Nanobody mutations at the surface of a bacterial DinB family protein

The target is a DinB family protein from bacteria, possibly one domain of a longer chain: MFKSNAVRSLVELHEVELNRFFDVWQTFRATGTALPVTADPNYASADHLGGHVMRAARNYLTWIGACVKRPVTDVDPDNETVSVAGKGRAFLDDVLAAWPRHLASLEDRELSPATYKSRWNEDYSVEQMLEHAVVHPMRHRRQLERLMQEAGHAA

The starting binder is a nanobody, numbered sequentially along the chain shown rather than by an antibody scheme: QVQLVESGGGLVQAGGSLRLSCAASGRTFSLYRMGWFRQAPGKERESVAAIKLDDGKTHYADSVKGRFTISRDNSKNTVYLQMNSLKPEDTAVYYCAAIDPNNLGPFDEFDYWGQGTQVTVSS

Computed backbone of the complex, before any changes:
Amino acid sequence: MFKSNAVRSLVELHEVELNRFFDVWQTFRATGTALPVTADPNYASADHLGGHVMRAARNYLTWIGACVKRPVTDVDPDNETVSVAGKGRAFLDDVLAAWPRHLASLEDRELSPATYKSRWNEDYSVEQMLEHAVVHPMRHRRQLERLMQEAGHAA
Amino acid sequence: QVQLVESGGGLVQAGGSLRLSCAASGRTFSLYRMGWFRQAPGKERESVAAIKLDDGKTHYADSVKGRFTISRDNSKNTVYLQMNSLKPEDTAVYYCAAIDPNNLGPFDEFDYWGQGTQVTVSS
């Protein structure tokens, strides 16, 4: 039971977008489509990129928990992107189950206007953290779809 | 559409200083934040320092606070990393990176990366 309709909506969207990312990422790996040549370590391989996206989904949850003083301690703490990618669906499902478990108790008054500093000294409300968590896998999914389309593969 | 070129690396004795530069060219109007990362052999790349280009707010890794200073020259799309009191542990390839406003978020996703410059601190 979610105390906030806004939180329910964002948690549901997060699950949709992460699952869509995972499906596209699996197709991307199977096609052998090349990633852009770059010095960004998240793009060193398809596994690095997939691990990065799934790890970030876990990290948004732990960050929100820390900010609202309800620490999240029951999720896989793995920080190695290739290891996370190797866990694949199991890692992702663990994170997706944890989101409603930890966020159902958030109330509307906890979403805003209070803000918390990111590591880059930017102010984020909990609602903004949730919104960014949804957009992040969406951006990477769209990038992978474009790369496959340009290479002539099915998305 | 943005190219980043690092310079100023080299060999220096412990306790010494170096100043790294990162020049941005191309479609630089889209840049929001620039930063420095480093990677020692066999280690993962780590954030060192960053600066927000519109207001100059900075961030530093705990390991370099008080020793390193990031700054910018607004007129030249260039950021600098002044590295003082260097230690052998600072030995790494140093990378400049920049972020597009469309990828803004609390976790580091930098869109553009330089090719790196070696810094070696001898004991």

Every structure and every effect described here is computed by a structure prediction model, and none has been confirmed by experiment.

1. We begin with the starting design as the working design and make two mutations in CDR3, N to D at position 102 and L to Y at position 104. Together they are computed to be unfavorable, so the working design stays as it is. Before the change, the binder's N102 has no steady contact with the target, and its L104 only grazes the target's Y124, H132 and R139. With D102 and Y104 in place, the model does not settle on a reliable arrangement. The contacts therefore don't explain the result, and the two mutations can't be told apart.

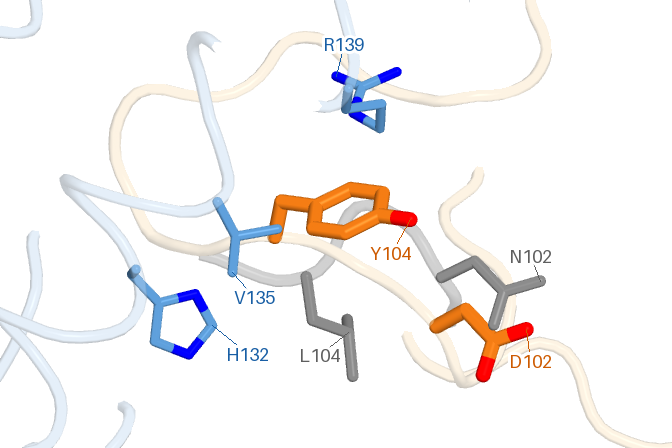
Close-up of N102D and L104Y near target residues H132, V135 and R139, with the old side chains in gray, the new ones in orange and the target in blue. These views use one predicted model apiece and draw its polar contacts as dashes; the text goes by what most predictions agree on, which may be fewer bonds.

2. The next step combines K to S at position 57 in CDR2 with L to R at position 104 and E to D at position 109, both in CDR3. Predicted binding is weaker, and the working design is kept. In that design K57 lightly touches the target's N121, L104 sits loosely by Y124, H132 and R139, and E109 does more: it hydrogen-bonds to the target's H52 and H136 and lies against both. The model again gives no dependable placement for the new side chains. Which of the three mutations matters, and why, stays open.

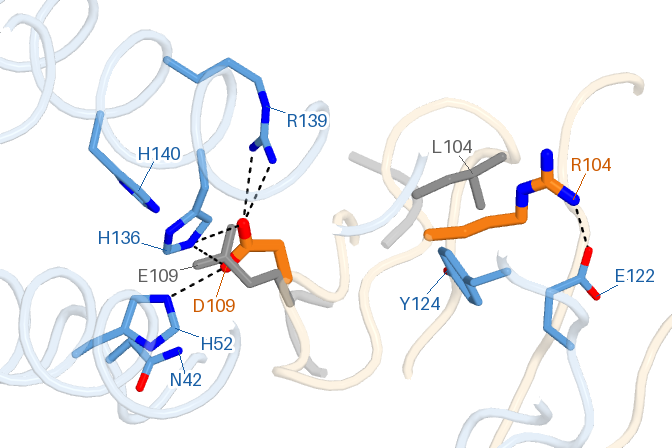
Close-up of L104R and E109D, with target residues N42, H52, E122, Y124, H136, R139 and H140.

3. Now three CDR3 mutations go in together: L to D at position 104, E to R at position 109 and F to L at position 110. They are computed to be strongly unfavorable, and the working design doesn't change. Here E109 starts out bonded to the target's H52 and H136, while F110 rests against the target's W120. The new contacts can't be read with confidence. One plausible inference concerns position 109, where arginine replaces a negative charge with a positive one beside histidines, which can themselves carry positive charge. The other two mutations may contribute as well.

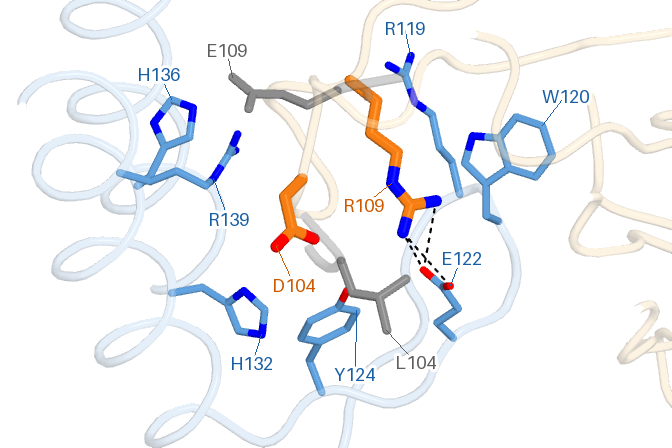
Close-up of L104D and E109R, with target residues R119, W120, E122, Y124, H132, H136 and R139.

4. This step pairs a CDR1 mutation, R to I at position 33, with two in CDR3, L to R at position 104 and G to F at position 105. Predicted binding is stronger, and this triple mutant becomes the working design. R33 had a salt bridge with the target's E122 and contact with W120; I33 keeps only a light touch on W120. But R104 now forms a salt bridge with E122, and its backbone hydrogen-bonds to Y124. F105 lies against H132, V135, H136 and R139 on a target helix, where glycine had almost nothing to offer. Nearby, the backbones of P106 and D108 gain hydrogen bonds to W120 and N42, while E109 loses some contact with H52. A likely reason is the new hydrophobic ring at 105, though the three mutations aren't separated.

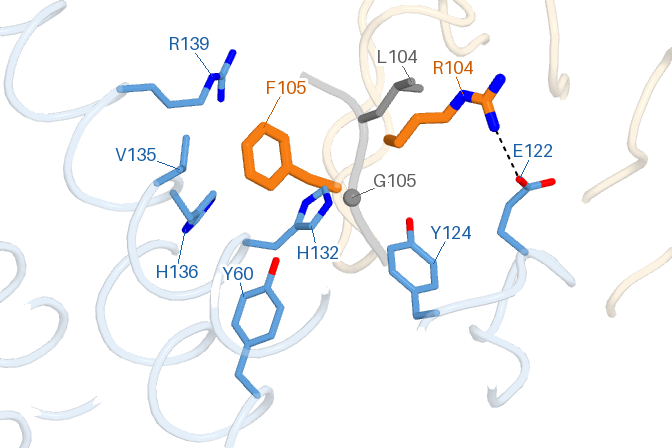
Close-up of L104R and G105F, with target residues Y60, E122, Y124, H132, V135, H136 and R139.

5. A single mutation follows, I to K at position 99, early in CDR3. It is computed to be favorable, and K99 joins the working design. I99 had no steady contact with the target, whereas K99 forms a salt bridge with E122. There is a price: Y32 gives up its hydrogen bond to E122, K52 its salt bridge with the same residue, and E109 its packing against H136. In exchange, I33 now leans on E122 too. The simplest inference is that a positive charge facing E122 is worth more than a greasy side chain with no partner.

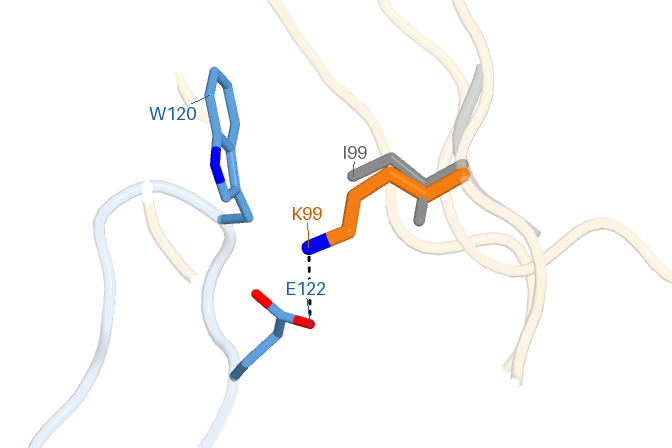
Close-up of I99K, with target residues W120 and E122.

6. Back in CDR3, we try F to G at position 105 together with E to D at position 109. Predicted binding is much weaker, so both are dropped. Without its ring, position 105 goes from lying along H132, V135, H136 and R139 to brushing Y60, Y124 and H132. At 109, the glutamate had hydrogen bonds to H52, H136 and H140 and a salt bridge with R139. The aspartate keeps H52 and R139, picks up N42, and comes close to the target's D40, which has the same charge. New hydrogen bonds from S47 to R119 and from W113 to D40 don't rescue the prediction. Losing the hydrophobic surface at 105 is a reasonable suspect, but this pair alone can't prove it.

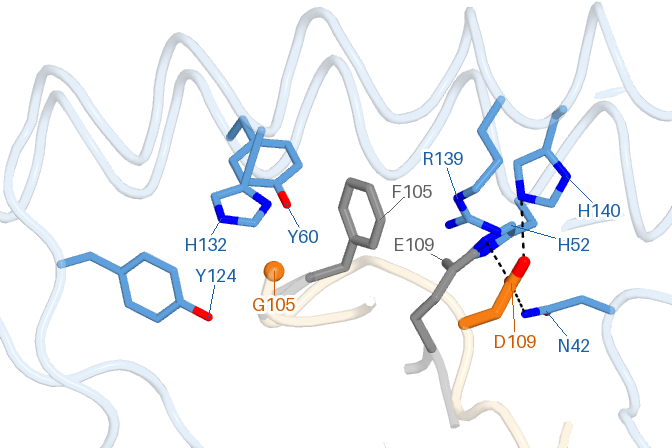
Close-up of F105G and E109D, with target residues N42, H52, Y60, Y124, H132, R139 and H140.

7. This step joins M to V at position 34 in CDR1 with E to D at position 109 in CDR3. The pair is computed to be favorable, and both mutations are carried forward. Position 34 has no steady target contact before or after, so any effect there would have to be indirect. D109 keeps the hydrogen bonds to H52 and H136 and the salt bridge with R139, letting go only of H140. Elsewhere, S47 gains a hydrogen bond to R119, and R104 a salt bridge with E122. We can infer that the shorter acid suffices here, since it retains the charge, but the gain can't be assigned to either mutation.

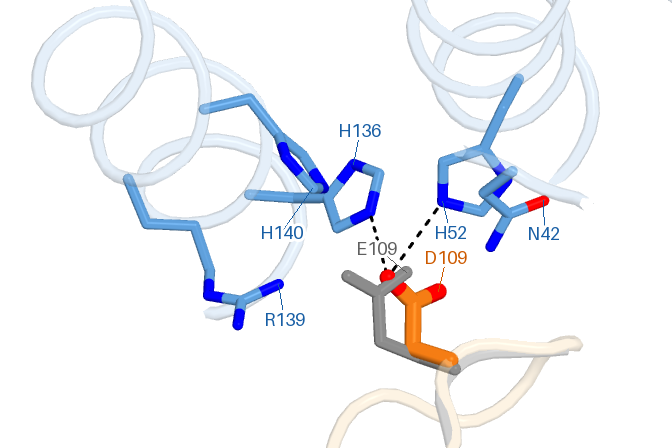
Close-up of E109D, with target residues N42, H52, H136, R139 and H140.

8. Three aromatic positions change at once: Y to L at position 32 in CDR1, and F to L at position 105 and F to Y at position 110 in CDR3. Predicted binding is far weaker, and the working design stands. In it, Y32 lies against E122, F105 covers H132, V135, H136 and R139, and F110 rests on W120. The model offers no trustworthy placement for the replacements, so there are no new contacts to compare. Leucine is hydrophobic but has no aromatic ring, which may count against it at 105; the grouping leaves that unproven.

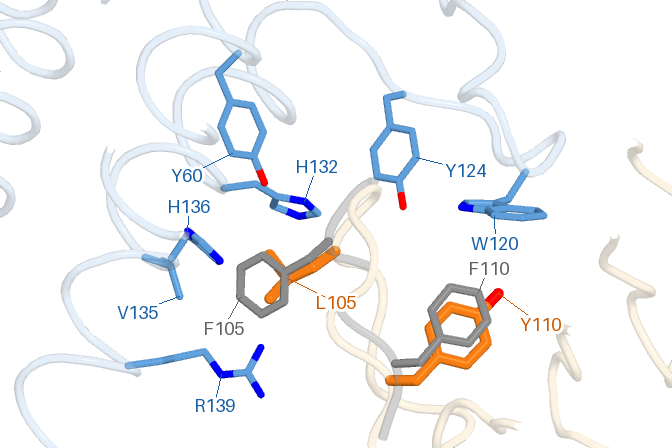
Close-up of F105L and F110Y, with target residues Y60, W120, Y124, H132, V135, H136 and R139.

9. Here position 32 is changed alone, Y to V. The effect is computed to be neutral, and the working design keeps its tyrosine. Y32 sits against the target's E122, and V32 has no steady contact at all, yet the prediction hardly moves. A fair inference is that the tyrosine's contact is dispensable, because K99 and R104 already offer E122 positive charge.

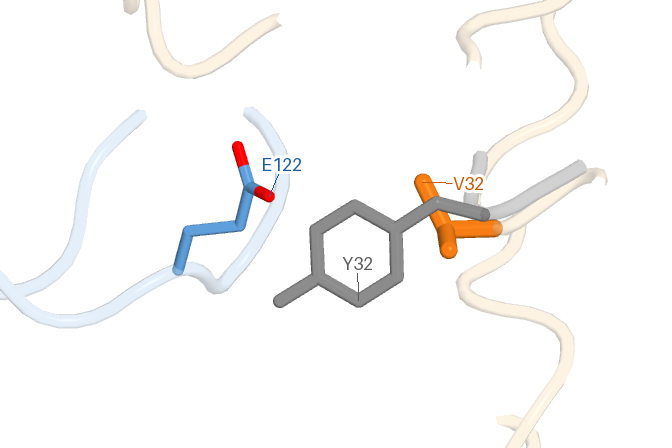
Close-up of Y32V, with target residue E122.

10. Two more CDR3 mutations come as a pair, P to I at position 106 and F to Y at position 110. They are computed to be strongly unfavorable and go no further. P106 touches Y60, W63 and Y124, and its backbone hydrogen-bonds to W120. I106 holds on to W63 and Y124 but loses Y60 and the bond to W120. Y110 only skims W120 and D40, and framework F37 also comes away from W120. Additional losses are E44's salt bridge with R55 and I33's contact with E122. Y32 and K52 regain bonds to E122, while D54 moves near that same negative charge. Perhaps tyrosine's polar hydroxyl suits the face of W120 less well than a plain ring does, but the mutation at 106 could be equally to blame.

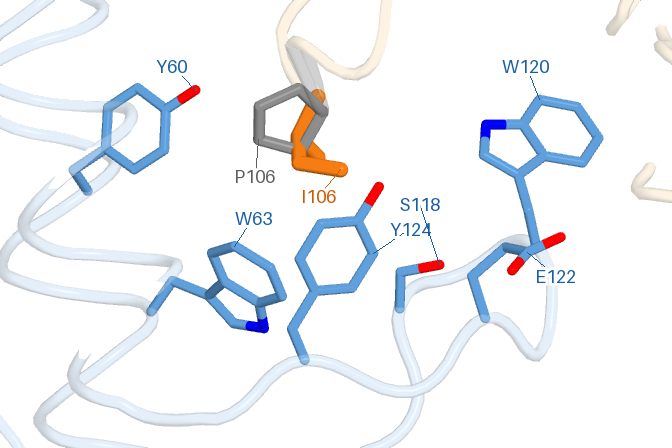
Close-up of P106I, with target residues Y60, W63, S118, W120, E122 and Y124.

11. Now the neighbors F105 and P106 both shrink: F to A at position 105 and P to G at position 106. Predicted binding is weaker, and neither is kept. A105 still lies against R139, and its backbone bonds to H136, but contact with H132 and V135 is gone. G106 merely grazes Y60 and H136, where proline had touched Y60, W63 and Y124. F107's backbone gains a hydrogen bond to Y60; against that, R104 loses its salt bridge with E122 and its backbone bond to Y124, and S47 loses R119. Smaller side chains probably leave too much of this hydrophobic surface uncovered, though the two positions share the blame.

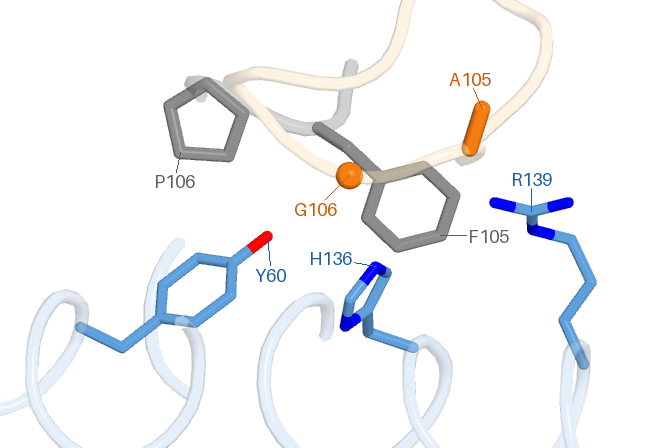
Close-up of F105A and P106G, with the old binder laid onto the new pose and target residues Y60, H136 and R139.

12. The next pair is R to L at position 104 and F to G at position 105. Predicted binding is far weaker, and the working design holds. R104 has a salt bridge with E122, a side-chain hydrogen bond to the backbone of D123, and a backbone hydrogen bond to Y124. L104 turns instead to H132 and V135, part of the surface F105 used to cover, while G105 retains just a backbone bond to H132. E44 also loses its contacts with E80 and T81. An uncharged leucine can't pair with E122, which likely hurts, but the missing ring at 105 is lost in the same step.

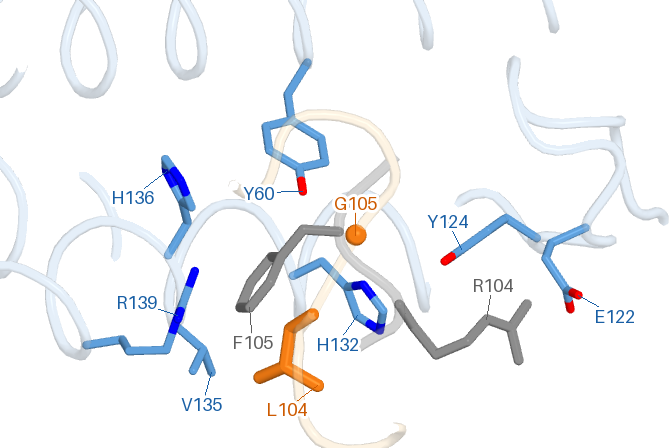
Close-up of R104L and F105G, with target residues Y60, E122, Y124, H132, V135, H136 and R139.

13. This step spans two loops: K to D at position 57 in CDR2, with F to Q at position 105 and F to L at position 110 in CDR3. The trio is computed to be strongly unfavorable and is set aside. K57 lies by N121 and near K117, a like charge; D57 hydrogen-bonds to N121. Q105 gains hydrogen bonds to Y60 and H132 but covers only H136, and L110 still rests on W120. Y32 leaves E122, and S47 leaves both R119 and W120. We may infer that polar bonds at 105 don't make up for the hydrophobic ring, with the caveat that three mutations are mixed.

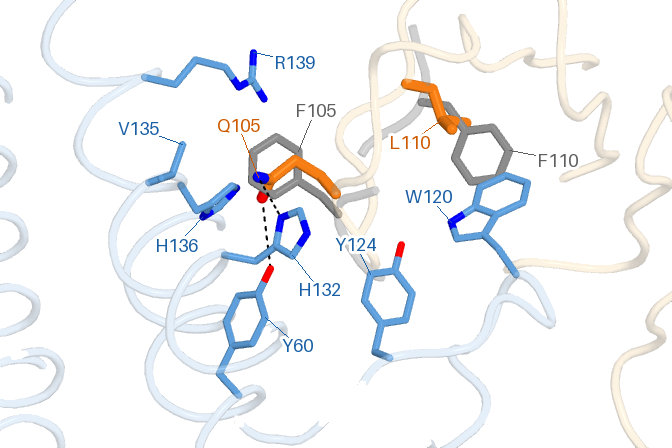
Close-up of F105Q and F110L, with target residues Y60, W120, Y124, H132, V135, H136 and R139.

14. Position 105 now changes by itself, F to Y. Predicted binding is essentially unchanged, and phenylalanine stays in the working design. Y105 remains against H136 and R139 but no longer makes the contacts with H132 and V135. Since the aromatic ring is still there, the likely inference is that the ring matters more than the exact set of neighbors.

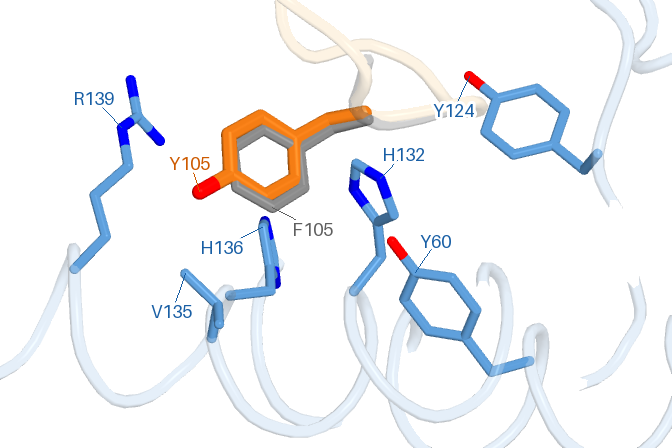
Close-up of F105Y, with target residues Y60, Y124, H132, V135, H136 and R139.

15. Another single mutation: D to N at position 109. It is computed to be strongly unfavorable, and D109 stays. The aspartate hydrogen-bonds to H52 and H136 and forms a salt bridge with R139. The asparagine, close to the same size, loses all three partners and bonds to D40 instead, lying against D40 and P41. New hydrogen bonds appear from H59 to the backbone of R119, from the backbone of R104 to H132, and from D108 to H52, but P106 loses Y60 and D108's backbone loses N42. With only one mutation made, the inference is fairly clean: the negative charge at 109 matters.

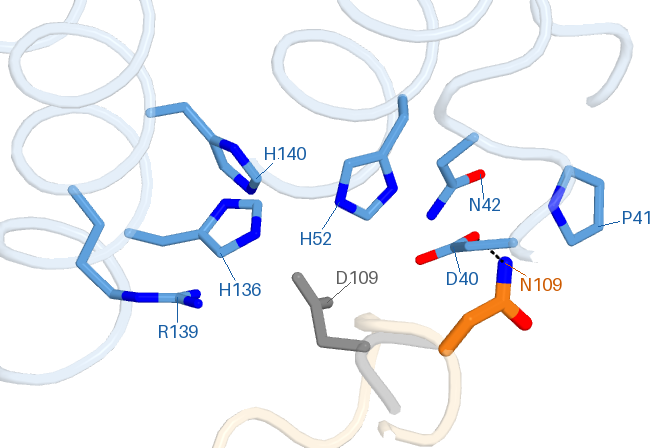
Close-up of D109N, with target residues D40, P41, N42, H52, H136, R139 and H140.

The best design is therefore the one reached with M34V and E109D. It differs from the start by R33I, M34V, I99K, L104R, G105F and E109D, and its predicted binding is far stronger than the starting design's: QVQLVESGGGLVQAGGSLRLSCAASGRTFSLYIVGWFRQAPGKERESVAAIKLDDGKTHYADSVKGRFTISRDNSKNTVYLQMNSLKPEDTAVYYCAAKDPNNRFPFDDFDYWGQGTQVTVSS

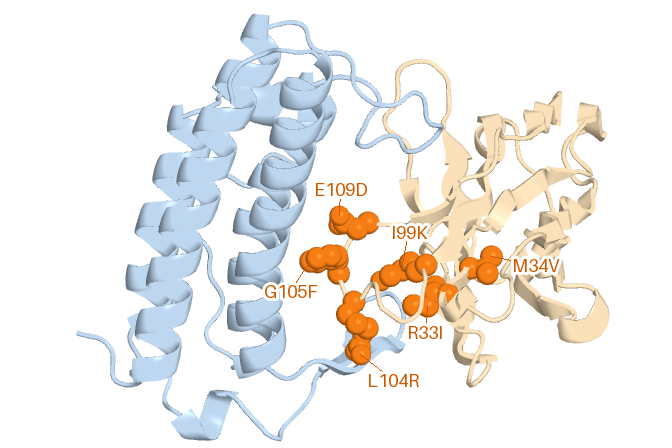
The whole final complex, target in pale blue and binder in pale orange, with the side chains that differ from the start shown as orange spheres.

So what does this target want from a binder? The predictions favor a CDR3 that offers three things. The first is an acid at position 109, facing H52, H136 and R139. Aspartate serves well in the final design; removing its charge alone is costly, and the one group with arginine there also fares badly. The second is an aromatic ring at position 105, against the helix that carries H132, V135, H136 and R139. Phenylalanine and tyrosine come out alike, while glycine, alanine, leucine and glutamine appear only in groups that lose ground. The third is positive charge toward E122. Lysine at 99 earns this on its own; arginine at 104 is supported less directly, since it arrives in one favorable group and one unfavorable one.

Around these, P106 and F110 are best left alone. P106 sits among Y60, W63 and Y124, and F110 lies on W120; every group that alters either does worse, though neither was ever tested by itself. F107, against N59, Y60 and W63, and D108, with its salt bridge to R119, were never varied, so their value is inferred from contacts only. Position 32 has room for change, since valine does as well as tyrosine. Isoleucine at 33 and valine at 34 came in with other mutations, and their own shares are unknown, as are the effects of changing 57 and 102.

What to avoid, then, is a neutral or positive side chain at 109, a small, polar or ringless one at 105, and giving up the positive charges that face E122.